Engineer: The target is an antibiotic biosynthesis monooxygenase family protein from Marinobacterium: MYARHLTFRSTPDNRPEIEAFAGEVYAFFQTLDGFVSVVFGVSEDETEYGSFSLWDTREAAENAGRRAGEEIATRHKRVMMTKAEVKYFEAFSPAQLNRRD

The starting antibody Fv, numbered sequentially along each chain, is: VH: QVQLQESGPGLVKPSETLSLTCSISGVSIDNFEGSWIRQSPGKGLEWIGYINLNGYTDYNPSLKSRLTISVDTSKNQFSLKITSVTAADTAVYYCASLGFINDKLRDYWGQGTPVTVSS VL: EIVLTQSPATLSVSPGGRASLSCRASQSISVALSWYQQKPGQAPRLVIYGGSRLMTDISPRFSGSRSGTDFNLTISRMQSGDFAVYFCQQSFSDHRTFGQGTKLEIK

In silico complex, binder last:
Amino acid sequence: MYARHLTFRSTPDNRPEIEAFAGEVYAFFQTLDGFVSVVFGVSEDETEYGSFSLWDTREAAENAGRRAGEEIATRHKRVMMTKAEVKYFEAFSPAQLNRRD
Amino acid sequence: QVQLQESGPGLVKPSETLSLTCSISGVSIDNFEGSWIRQSPGKGLEWIGYINLNGYTDYNPSLKSRLTISVDTSKNQFSLKITSVTAADTAVYYCASLGFINDKLRDYWGQGTPVTVSS
Amino acid sequence: EIVLTQSPATLSVSPGGRASLSCRASQSISVALSWYQQKPGQAPRLVIYGGSRLMTDISPRFSGSRSGTDFNLTISRMQSGDFAVYFCQQSFSDHRTFGQGTKLEIK
């Protein structure tokens, strides 16, 4: 499994639209093969926003990012004040978490 | 250091086009939004419009039909055009940029350029 | 569309004193209000964003607050560089608007 971490900068002014944007992204991710989960977050000073999504494969994560950029982010161009930063992580679980299965 | 400088004609005839350029040094424009604001003598600030790093534009509704804001990333500049000007467009015009440097919000303004619309 | 009404138009304060400036929005704008300072012969500069967030390098003597559609800028221990015109600006709607300004002058 692979995690995709996306962040960008904005301001508190834009938070309501960013939360709506996140809702659209979540609904879209649920339609895609390989989607596992996502968490959306905001920094304490409300100037950094982002997501941490989990996918079966890196290809699934990359496809999701490309499609969300083309199909959803294009409707929310006004709220991103920096280019999105994207990083990919190979997911791993400590032995304690795996025993919960 | 970051500097913004407005340039363009200080005098424009009625019915002609006002055209201004904002030149930016010290940072890349593709990381900032670019705004135009004007101020009439002894009056408040009037927001004209902006263009952001994603190419999103929005304009003051009272000016929208006459207004174009554009960016030239190769020259690190953004511009303002107002067509069919009248005396009501006489003001000091400011360009401004808002964006992040080293994870901190930064606000930069030009010195302002006076524009007079007169016969 | 969204009107910002600032009060008072002029406020006189002694050096070392406290100033409180008001900005009322004609409708809910959430926290999408900024405060700008403009000194004579200079461009404005952003002091407060998001209703209450200080810009980098702005003294914590400046404080922004909100109650519903009413926003306040408070400046404590007034210094010579604080006497200026202050404008509020909303960015809740796509077309931003400014208030008419409050002149803060030495008493």
């Amino acid at each position: 499994m692979y995690a995709r971490h996306l962040t960008f900068r904005s301001t508190p002014d834009n938070r309501p639209e960013i939360e709506a944007f996140a809702g659209e992204v979540y609904a879209f991710f649920q339609t895609l093969d390989g989607f596992v989960s996502v968490v959306f977050g905001v920094s304490e000073d409300e100037t950094e926003y982002g997501s941490f999504s989990l996918w079966d494969t890196r290809e699934a994560a990359e496809n999701a990012g490309r499609r969300a950029g083309e199909e959803i982010a294009t409707r929310h161009k006004r709220v991103m004040m920096t280019k999105a930063e994207v990083k990919y992580f190979e997911a791993f679980s400590p032995a304690q978490l795996n025993r919960r299965d | 250091q970051v500097q913004l400088q407005e340039s363009g004609p200080g005098l424009v005839k009625p019915s002609e086009t006002l055209s201004l350029t904002c030149s930016i040094s010290g940072v890349s424009i593709d990381n900032f939004e670019g705004s135009w604001i004007r101020q009439s003598p002894g009056k408040g600030l009037e927001w004209i419009g902006y263009i952001n790093l994603n190419g999103y534009t929005d304009y003051n509704p009272s000016l929208k039909s006459r207004l174009t804001i554009s960016v030239d990333t190769s020259k690190n500049q953004f511009s303002l055009k107002i067509t069919s000007v009248t005396a009501a467009d006489t003001a000091v015009y400011y360009c401004a940029s808002l964006g992040f440097i080293n994870d901190k919000l930064r606000d930069y303004w030009g010195q302002g350029t006076p524009v007079t619309v007169s016969s | 569309e969204i009107v910002l009404t600032q009060s008072p138009a002029t406020l006189s304060v002694s050096p070392g004193g406290r100033a409180s400036l008001s900005c009322r929005a004609s409708q809910s704008i959430s926290v999408a209000l900024s405060w700008y300072q403009q000194k004579p012969g200079q461009a404005p500069r952003l002091v407060i964003y998001g209703g209450s967030r200080l810009m980098t390098d702005i003294s914590p003597r400046f404080s922004g607050s909100r109650s519903g559609t009413d926003f306040n800028l408070t400046i404590s221990r007034m210094q010579s560089g604080d006497f200026a015109v202050y404008f509020c600006q909303q960015s809740f709607s796509d077309h931003r608007t400014f208030g008419q300004g409050t002149k803060l002058e030495i008493k």

Analyst: Every structure and every effect on binding here is a computed prediction, not a measurement.

Engineer: Is heavy N54D/F100Y with light G50E predicted to bind more weakly than the starting parent, or more strongly?

Analyst: Far more weakly, by prediction, with no reliable placement. In the parent, heavy N54 in CDR-H2 hydrogen-bonds to the backbone of target K77 and M80. Heavy F100 in CDR-H3 lies against target R9, S10, T47, M81 and T82, and light G50 in CDR-L2 grazes target P12 and D13. Glutamate might repel D13, but no single swap can be blamed.

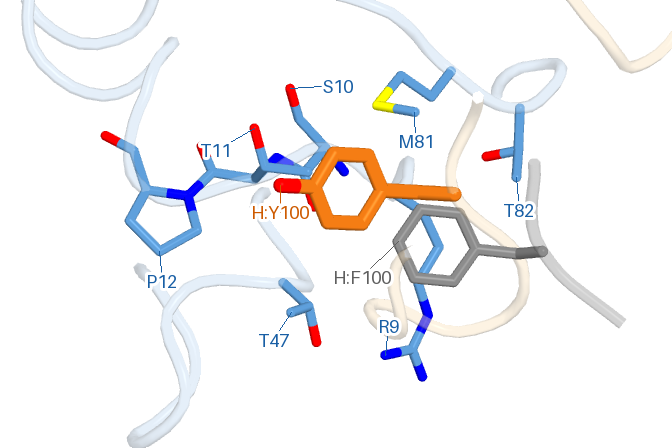
Heavy F100Y overlaid on the parent's pose near target R9, T47, M81 and T82, with the old side chain gray, the new orange and the target blue. These views use one predicted model apiece and draw its polar contacts as dashes; a bond that most other predictions lack is treated as absent in the text.

Engineer: Up, down or flat: binding after heavy Y56P?

Analyst: Down, as modelled. This CDR-H2 tyrosine rests against target K77 and R78, whose long side chains suit an aromatic face. Proline keeps no steady contact and may distort the loop, since heavy N52 and L53 also lose their hold.

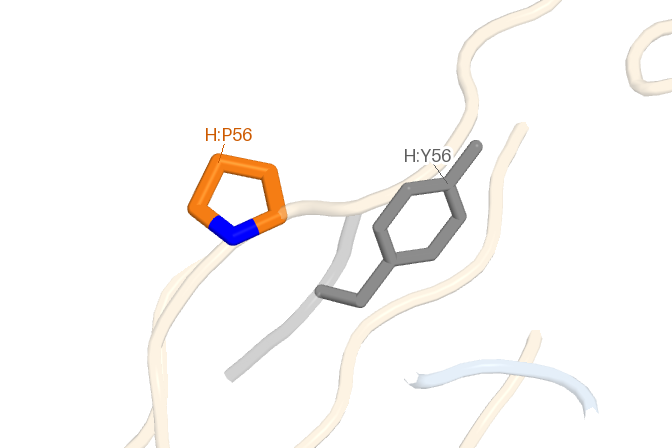
Heavy Y56P, with the parent overlaid on the variant's pose.

Engineer: Is light S91Y likely to strengthen binding?

Analyst: No, it is predicted to weaken it sharply. The small serine in CDR-L3 hydrogen-bonds to target D13. Tyrosine may be too bulky there, though the variant's position is too uncertain to show it.

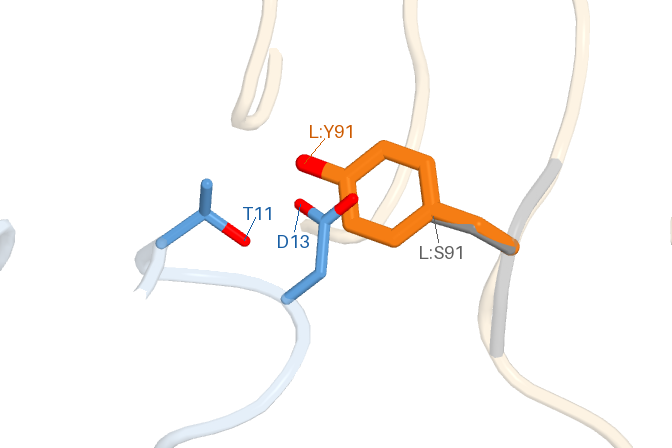
Light S91Y overlaid on the parent's pose beside target T11 and D13.

Engineer: Briefly, light L33I and binding?

Analyst: No real effect is predicted, so the parent stays. Both side chains at this CDR-L1 position only skim target D13, which fits a conservative swap at the margin.

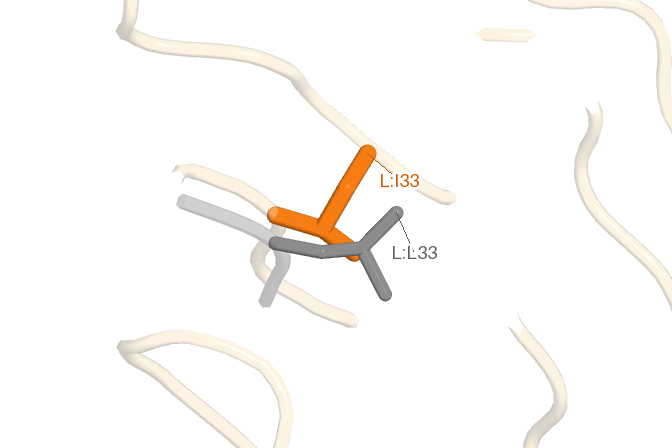
Light L33I in close-up.

Engineer: Is predicted binding weaker or stronger with heavy Y56W/F100Y and light S91D?

Analyst: Much weaker, most likely, and without a dependable pose. The swaps alter three contact points: heavy 56 at target K77 and R78, heavy 100 around target M81, and light 91 at target D13. Aspartate beside D13 could be repulsive, but the effects cannot be separated.

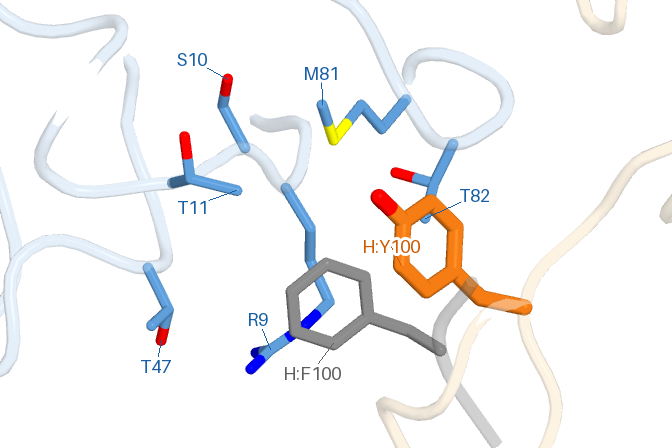
Heavy F100Y among target R9, S10, T47, M81 and T82.

Engineer: Which way does binding go after heavy Y50F/Y56D with light G50F?

Analyst: Steeply down in the prediction, which finds no settled complex. Heavy Y50 in CDR-H2 only brushes target R78, but heavy Y56D removes the ring against K77 and R78. Light G50F adds bulk near target P12 and D13. Any of these could contribute.

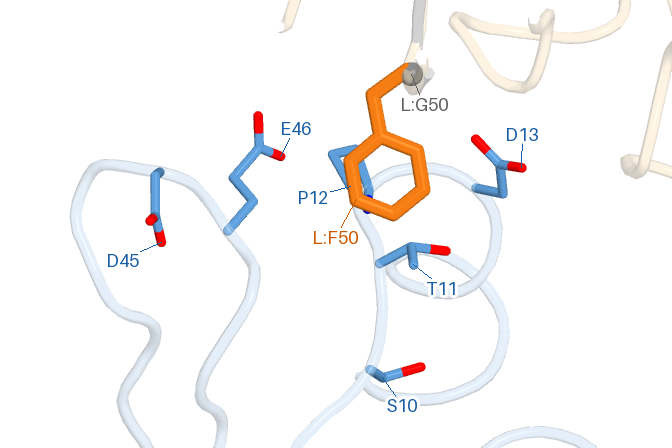
Light G50F overlaid on the parent's pose near target P12, D13, D45 and E46.

Engineer: Is heavy Y50R/L105A expected to strengthen binding?

Analyst: No, a large loss is expected, with no trustworthy pose. Arginine puts positive charge near target R78, and alanine trims a CDR-H3 leucine that grazes target T11 and M81. Repulsion and lost loop support are both plausible.

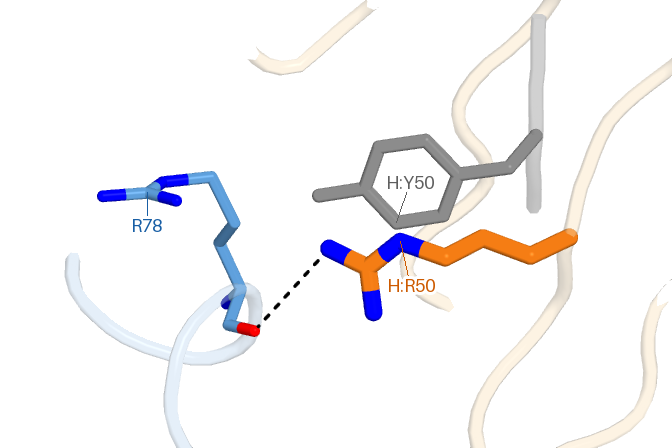
Heavy Y50R beside target R78.

Engineer: What do heavy N54Q/D103K and light S91L do to binding?

Analyst: They improve predicted binding, and this becomes the parent. Heavy Q54 keeps the backbone hydrogen bond to target M80, drops the one to K77 and lies against both. Heavy 103 in CDR-H3 trades its salt bridge with target R9 for a hydrogen bond involving backbone, still touching R9 despite the like charges. Light L91 meets target D13 through packing instead of a hydrogen bond. These contacts do not clearly explain the gain.

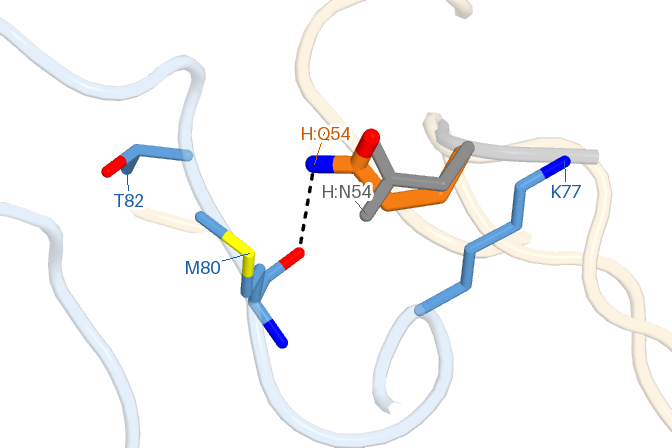
Heavy N54Q with target K77, M80 and T82.

Engineer: Is heavy N52F expected to bind more weakly than this parent, or more strongly?

Analyst: Far more weakly, most likely, with no convincing placement. The CDR-H2 asparagine hydrogen-bonds to the backbone of target K77. Phenylalanine cannot make that bond and may crowd the site.

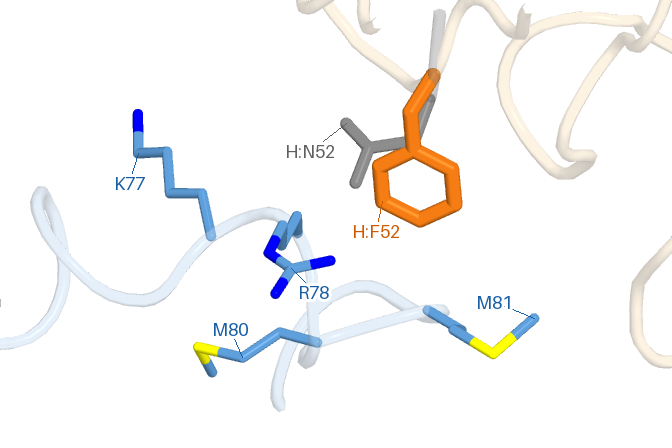
Heavy N52F near target K77, R78, M80 and M81.

Engineer: Up, down or flat after light F92E?

Analyst: Flat, as computed, so the parent stands. Neither side chain at this CDR-L3 position holds steady contact with the target, which may be why such different chemistry matters so little.

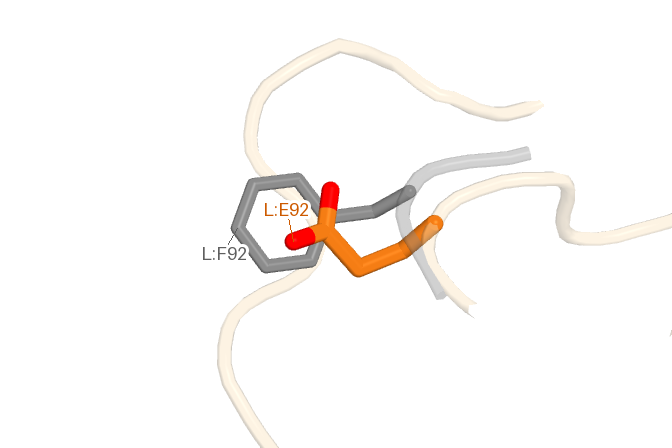
Light F92E in close-up.

Engineer: Is heavy N102G with light F92E likely to strengthen binding?

Analyst: Yes, by prediction, and both carry forward. Heavy N102 in CDR-H3 has no lasting contact, whereas glycine bonds to target R9 through its backbone, perhaps helped by its flexibility. Heavy K103 gives up its own hydrogen bond and its close like-charge approach to R9. Light E92 only brushes target R78. Since light F92E alone is neutral, glycine is the likelier cause, though the pair may cooperate.

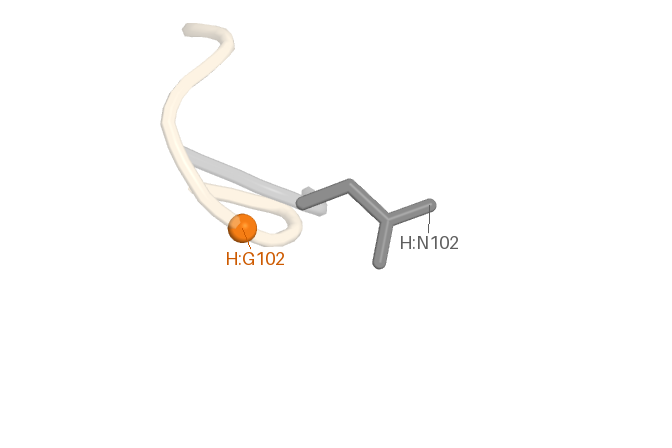
Heavy N102G in close-up.

Engineer: Briefly, heavy L53D/K103I and binding?

Analyst: The pair badly impairs modelled binding. Heavy L53 in CDR-H2 covers target M81 and T82, while aspartate leaves them and merely grazes target K83. Heavy I103 still touches target R9, but heavy G102 loses its bond there. Lost hydrophobic cover and a disturbed CDR-H3 could both count.

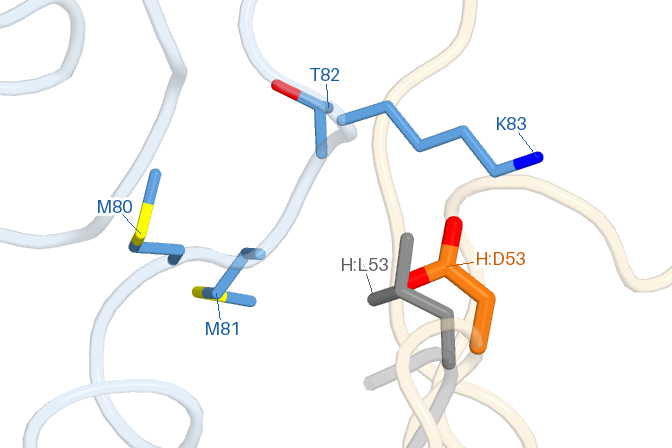
Heavy L53D near target M80, M81, T82 and K83.

Engineer: Is modelled binding weaker or stronger with heavy G34N?

Analyst: Stronger, most likely, making it the new parent. Neither residue at this CDR-H1 position steadily touches the target, so contacts do not explain it. Asparagine might support the neighbouring loops.

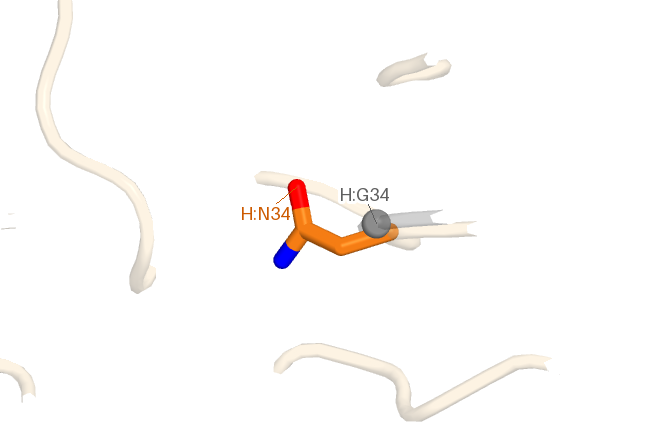
Heavy G34N in close-up.

Engineer: Where does binding go after heavy L105Q with light E92D?

Analyst: Far down, by prediction, and the pose becomes unreliable. Heavy L105 only skims target T11 and M81, and light E92 has no steady contact. The leucine may help shape CDR-H3, but it is never changed alone.

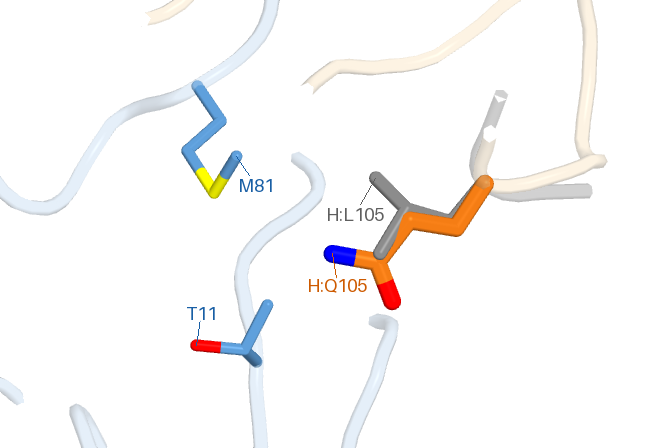
Heavy L105Q near target T11 and M81.

Engineer: Is heavy F100L likely to strengthen binding?

Analyst: No, it is expected to weaken it greatly. Phenylalanine now spans target R9, S10, T11, T47, M81 and T82. Leucine keeps only T47, and the antibody adopts a different pose. Hydrophobicity alone seems insufficient without the broad, flat ring.

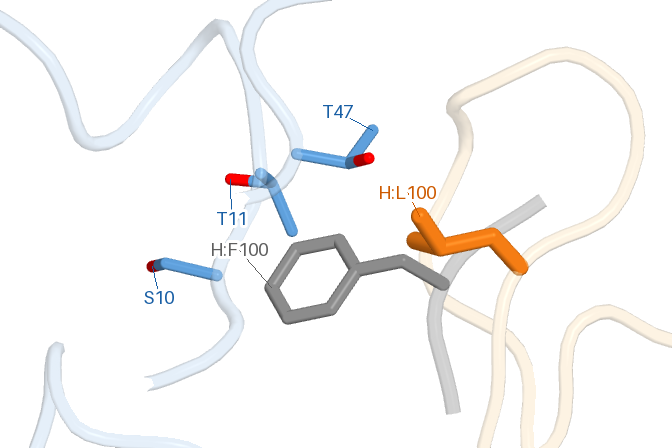
Heavy F100L near target S10, T11 and T47, with the parent overlaid on the variant's pose.

Engineer: What about heavy N31G/Y50R/F100G?

Analyst: They severely impair predicted binding, leaving no credible pose. Heavy N31 in CDR-H1 just reaches target M81 and K83, and heavy Y50R again brings positive charge toward target R78. Removing the heavy F100 ring is a natural suspect after the leucine result, though it is not isolated here.

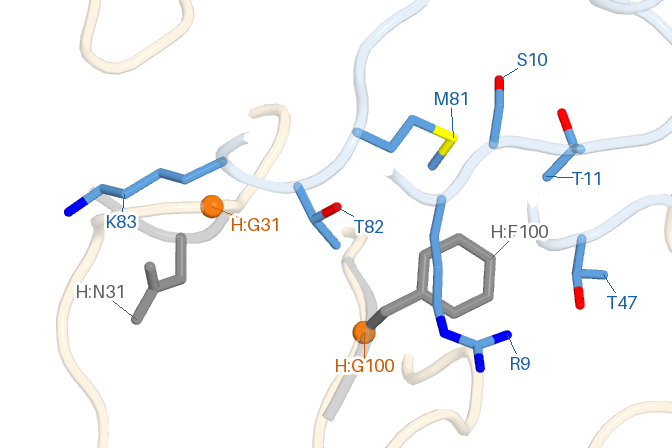
Heavy F100G and N31G overlaid on the parent's pose near target R9, T47, M81, T82 and K83.

Engineer: Is light L91Y predicted to bind more weakly or more strongly?

Analyst: Much more weakly, most likely. Leucine by now only grazes target D13 and R78, while tyrosine presses against D13 and hydrogen-bonds to it. Yet heavy L98 loses contact with target M81, and light R53 stops resting against target D45. The ring may push the interface out of register, consistent with light S91Y.

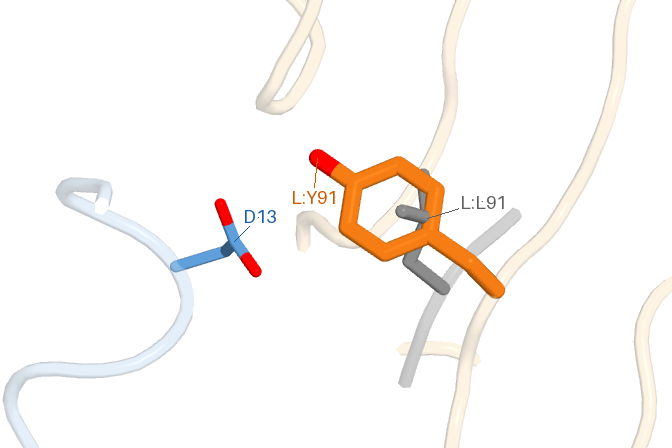
Light L91Y beside target D13.

Engineer: Up, down or flat after heavy Q54N?

Analyst: Flat in the model, so glutamine stays. It hydrogen-bonds to the backbone of target M80 and T82, while asparagine bonds to that of K77 and M80. Either amide seems to serve, suggesting the earlier three-swap gain owes more to heavy D103K or light S91L.

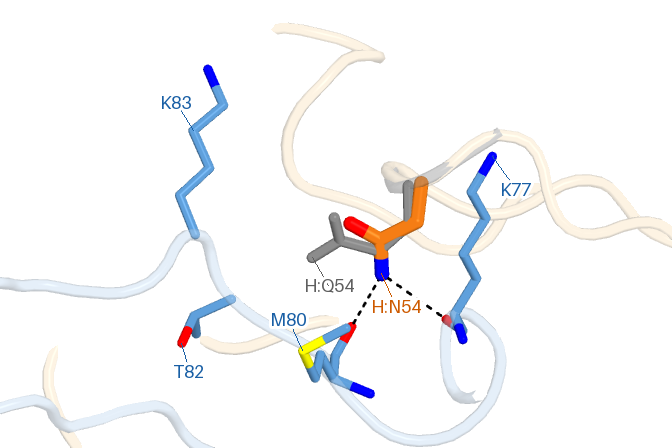
Heavy Q54N with target K77, M80, T82 and K83.

Engineer: Which design comes out best overall?

Analyst: The one carrying heavy G34N/N54Q/N102G/D103K and light S91L/F92E. It has a confidently modelled interface and is predicted to bind far better than the start: VH: QVQLQESGPGLVKPSETLSLTCSISGVSIDNFENSWIRQSPGKGLEWIGYINLQGYTDYNPSLKSRLTISVDTSKNQFSLKITSVTAADTAVYYCASLGFIGKKLRDYWGQGTPVTVSS VL: EIVLTQSPATLSVSPGGRASLSCRASQSISVALSWYQQKPGQAPRLVIYGGSRLMTDISPRFSGSRSGTDFNLTISRMQSGDFAVYFCQQLESDHRTFGQGTKLEIK

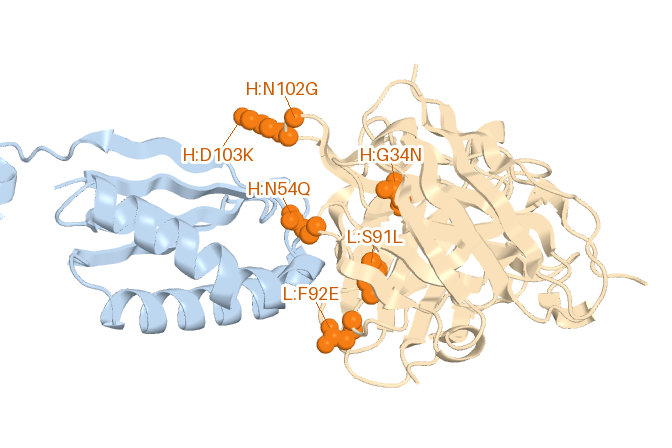
The whole final complex, target pale blue and binder pale orange, with side chains that differ from the start as orange spheres.

Engineer: What does this target want from a binder?

Analyst: The predictions favor phenylalanine at heavy 100, between the target's R9 to T11 stretch, T47, M81 and T82, with leucines at heavy 53 and 98 covering M81. Along target K77 to T82, they favor amides that reach the backbone, asparagine at heavy 52 and asparagine or glutamine at heavy 54, plus tyrosine at heavy 56 against K77 and R78. Glycine at heavy 102 offers a backbone bond to target R9, and asparagine at heavy 34 helps without direct contact.

Light V31, A32 and Y49 cover target T11 to D13. Salt bridges join light R53 to target E46 and heavy D30 to target K83, though neither binder position is varied.

The predictions disfavor tyrosine at light 91, phenylalanine at heavy 52, proline at heavy 56 and leucine at heavy 100. Arginine at heavy 50, tyrosine at heavy 100 and replacing heavy L53 or L105 also look risky, but are seen only alongside other swaps.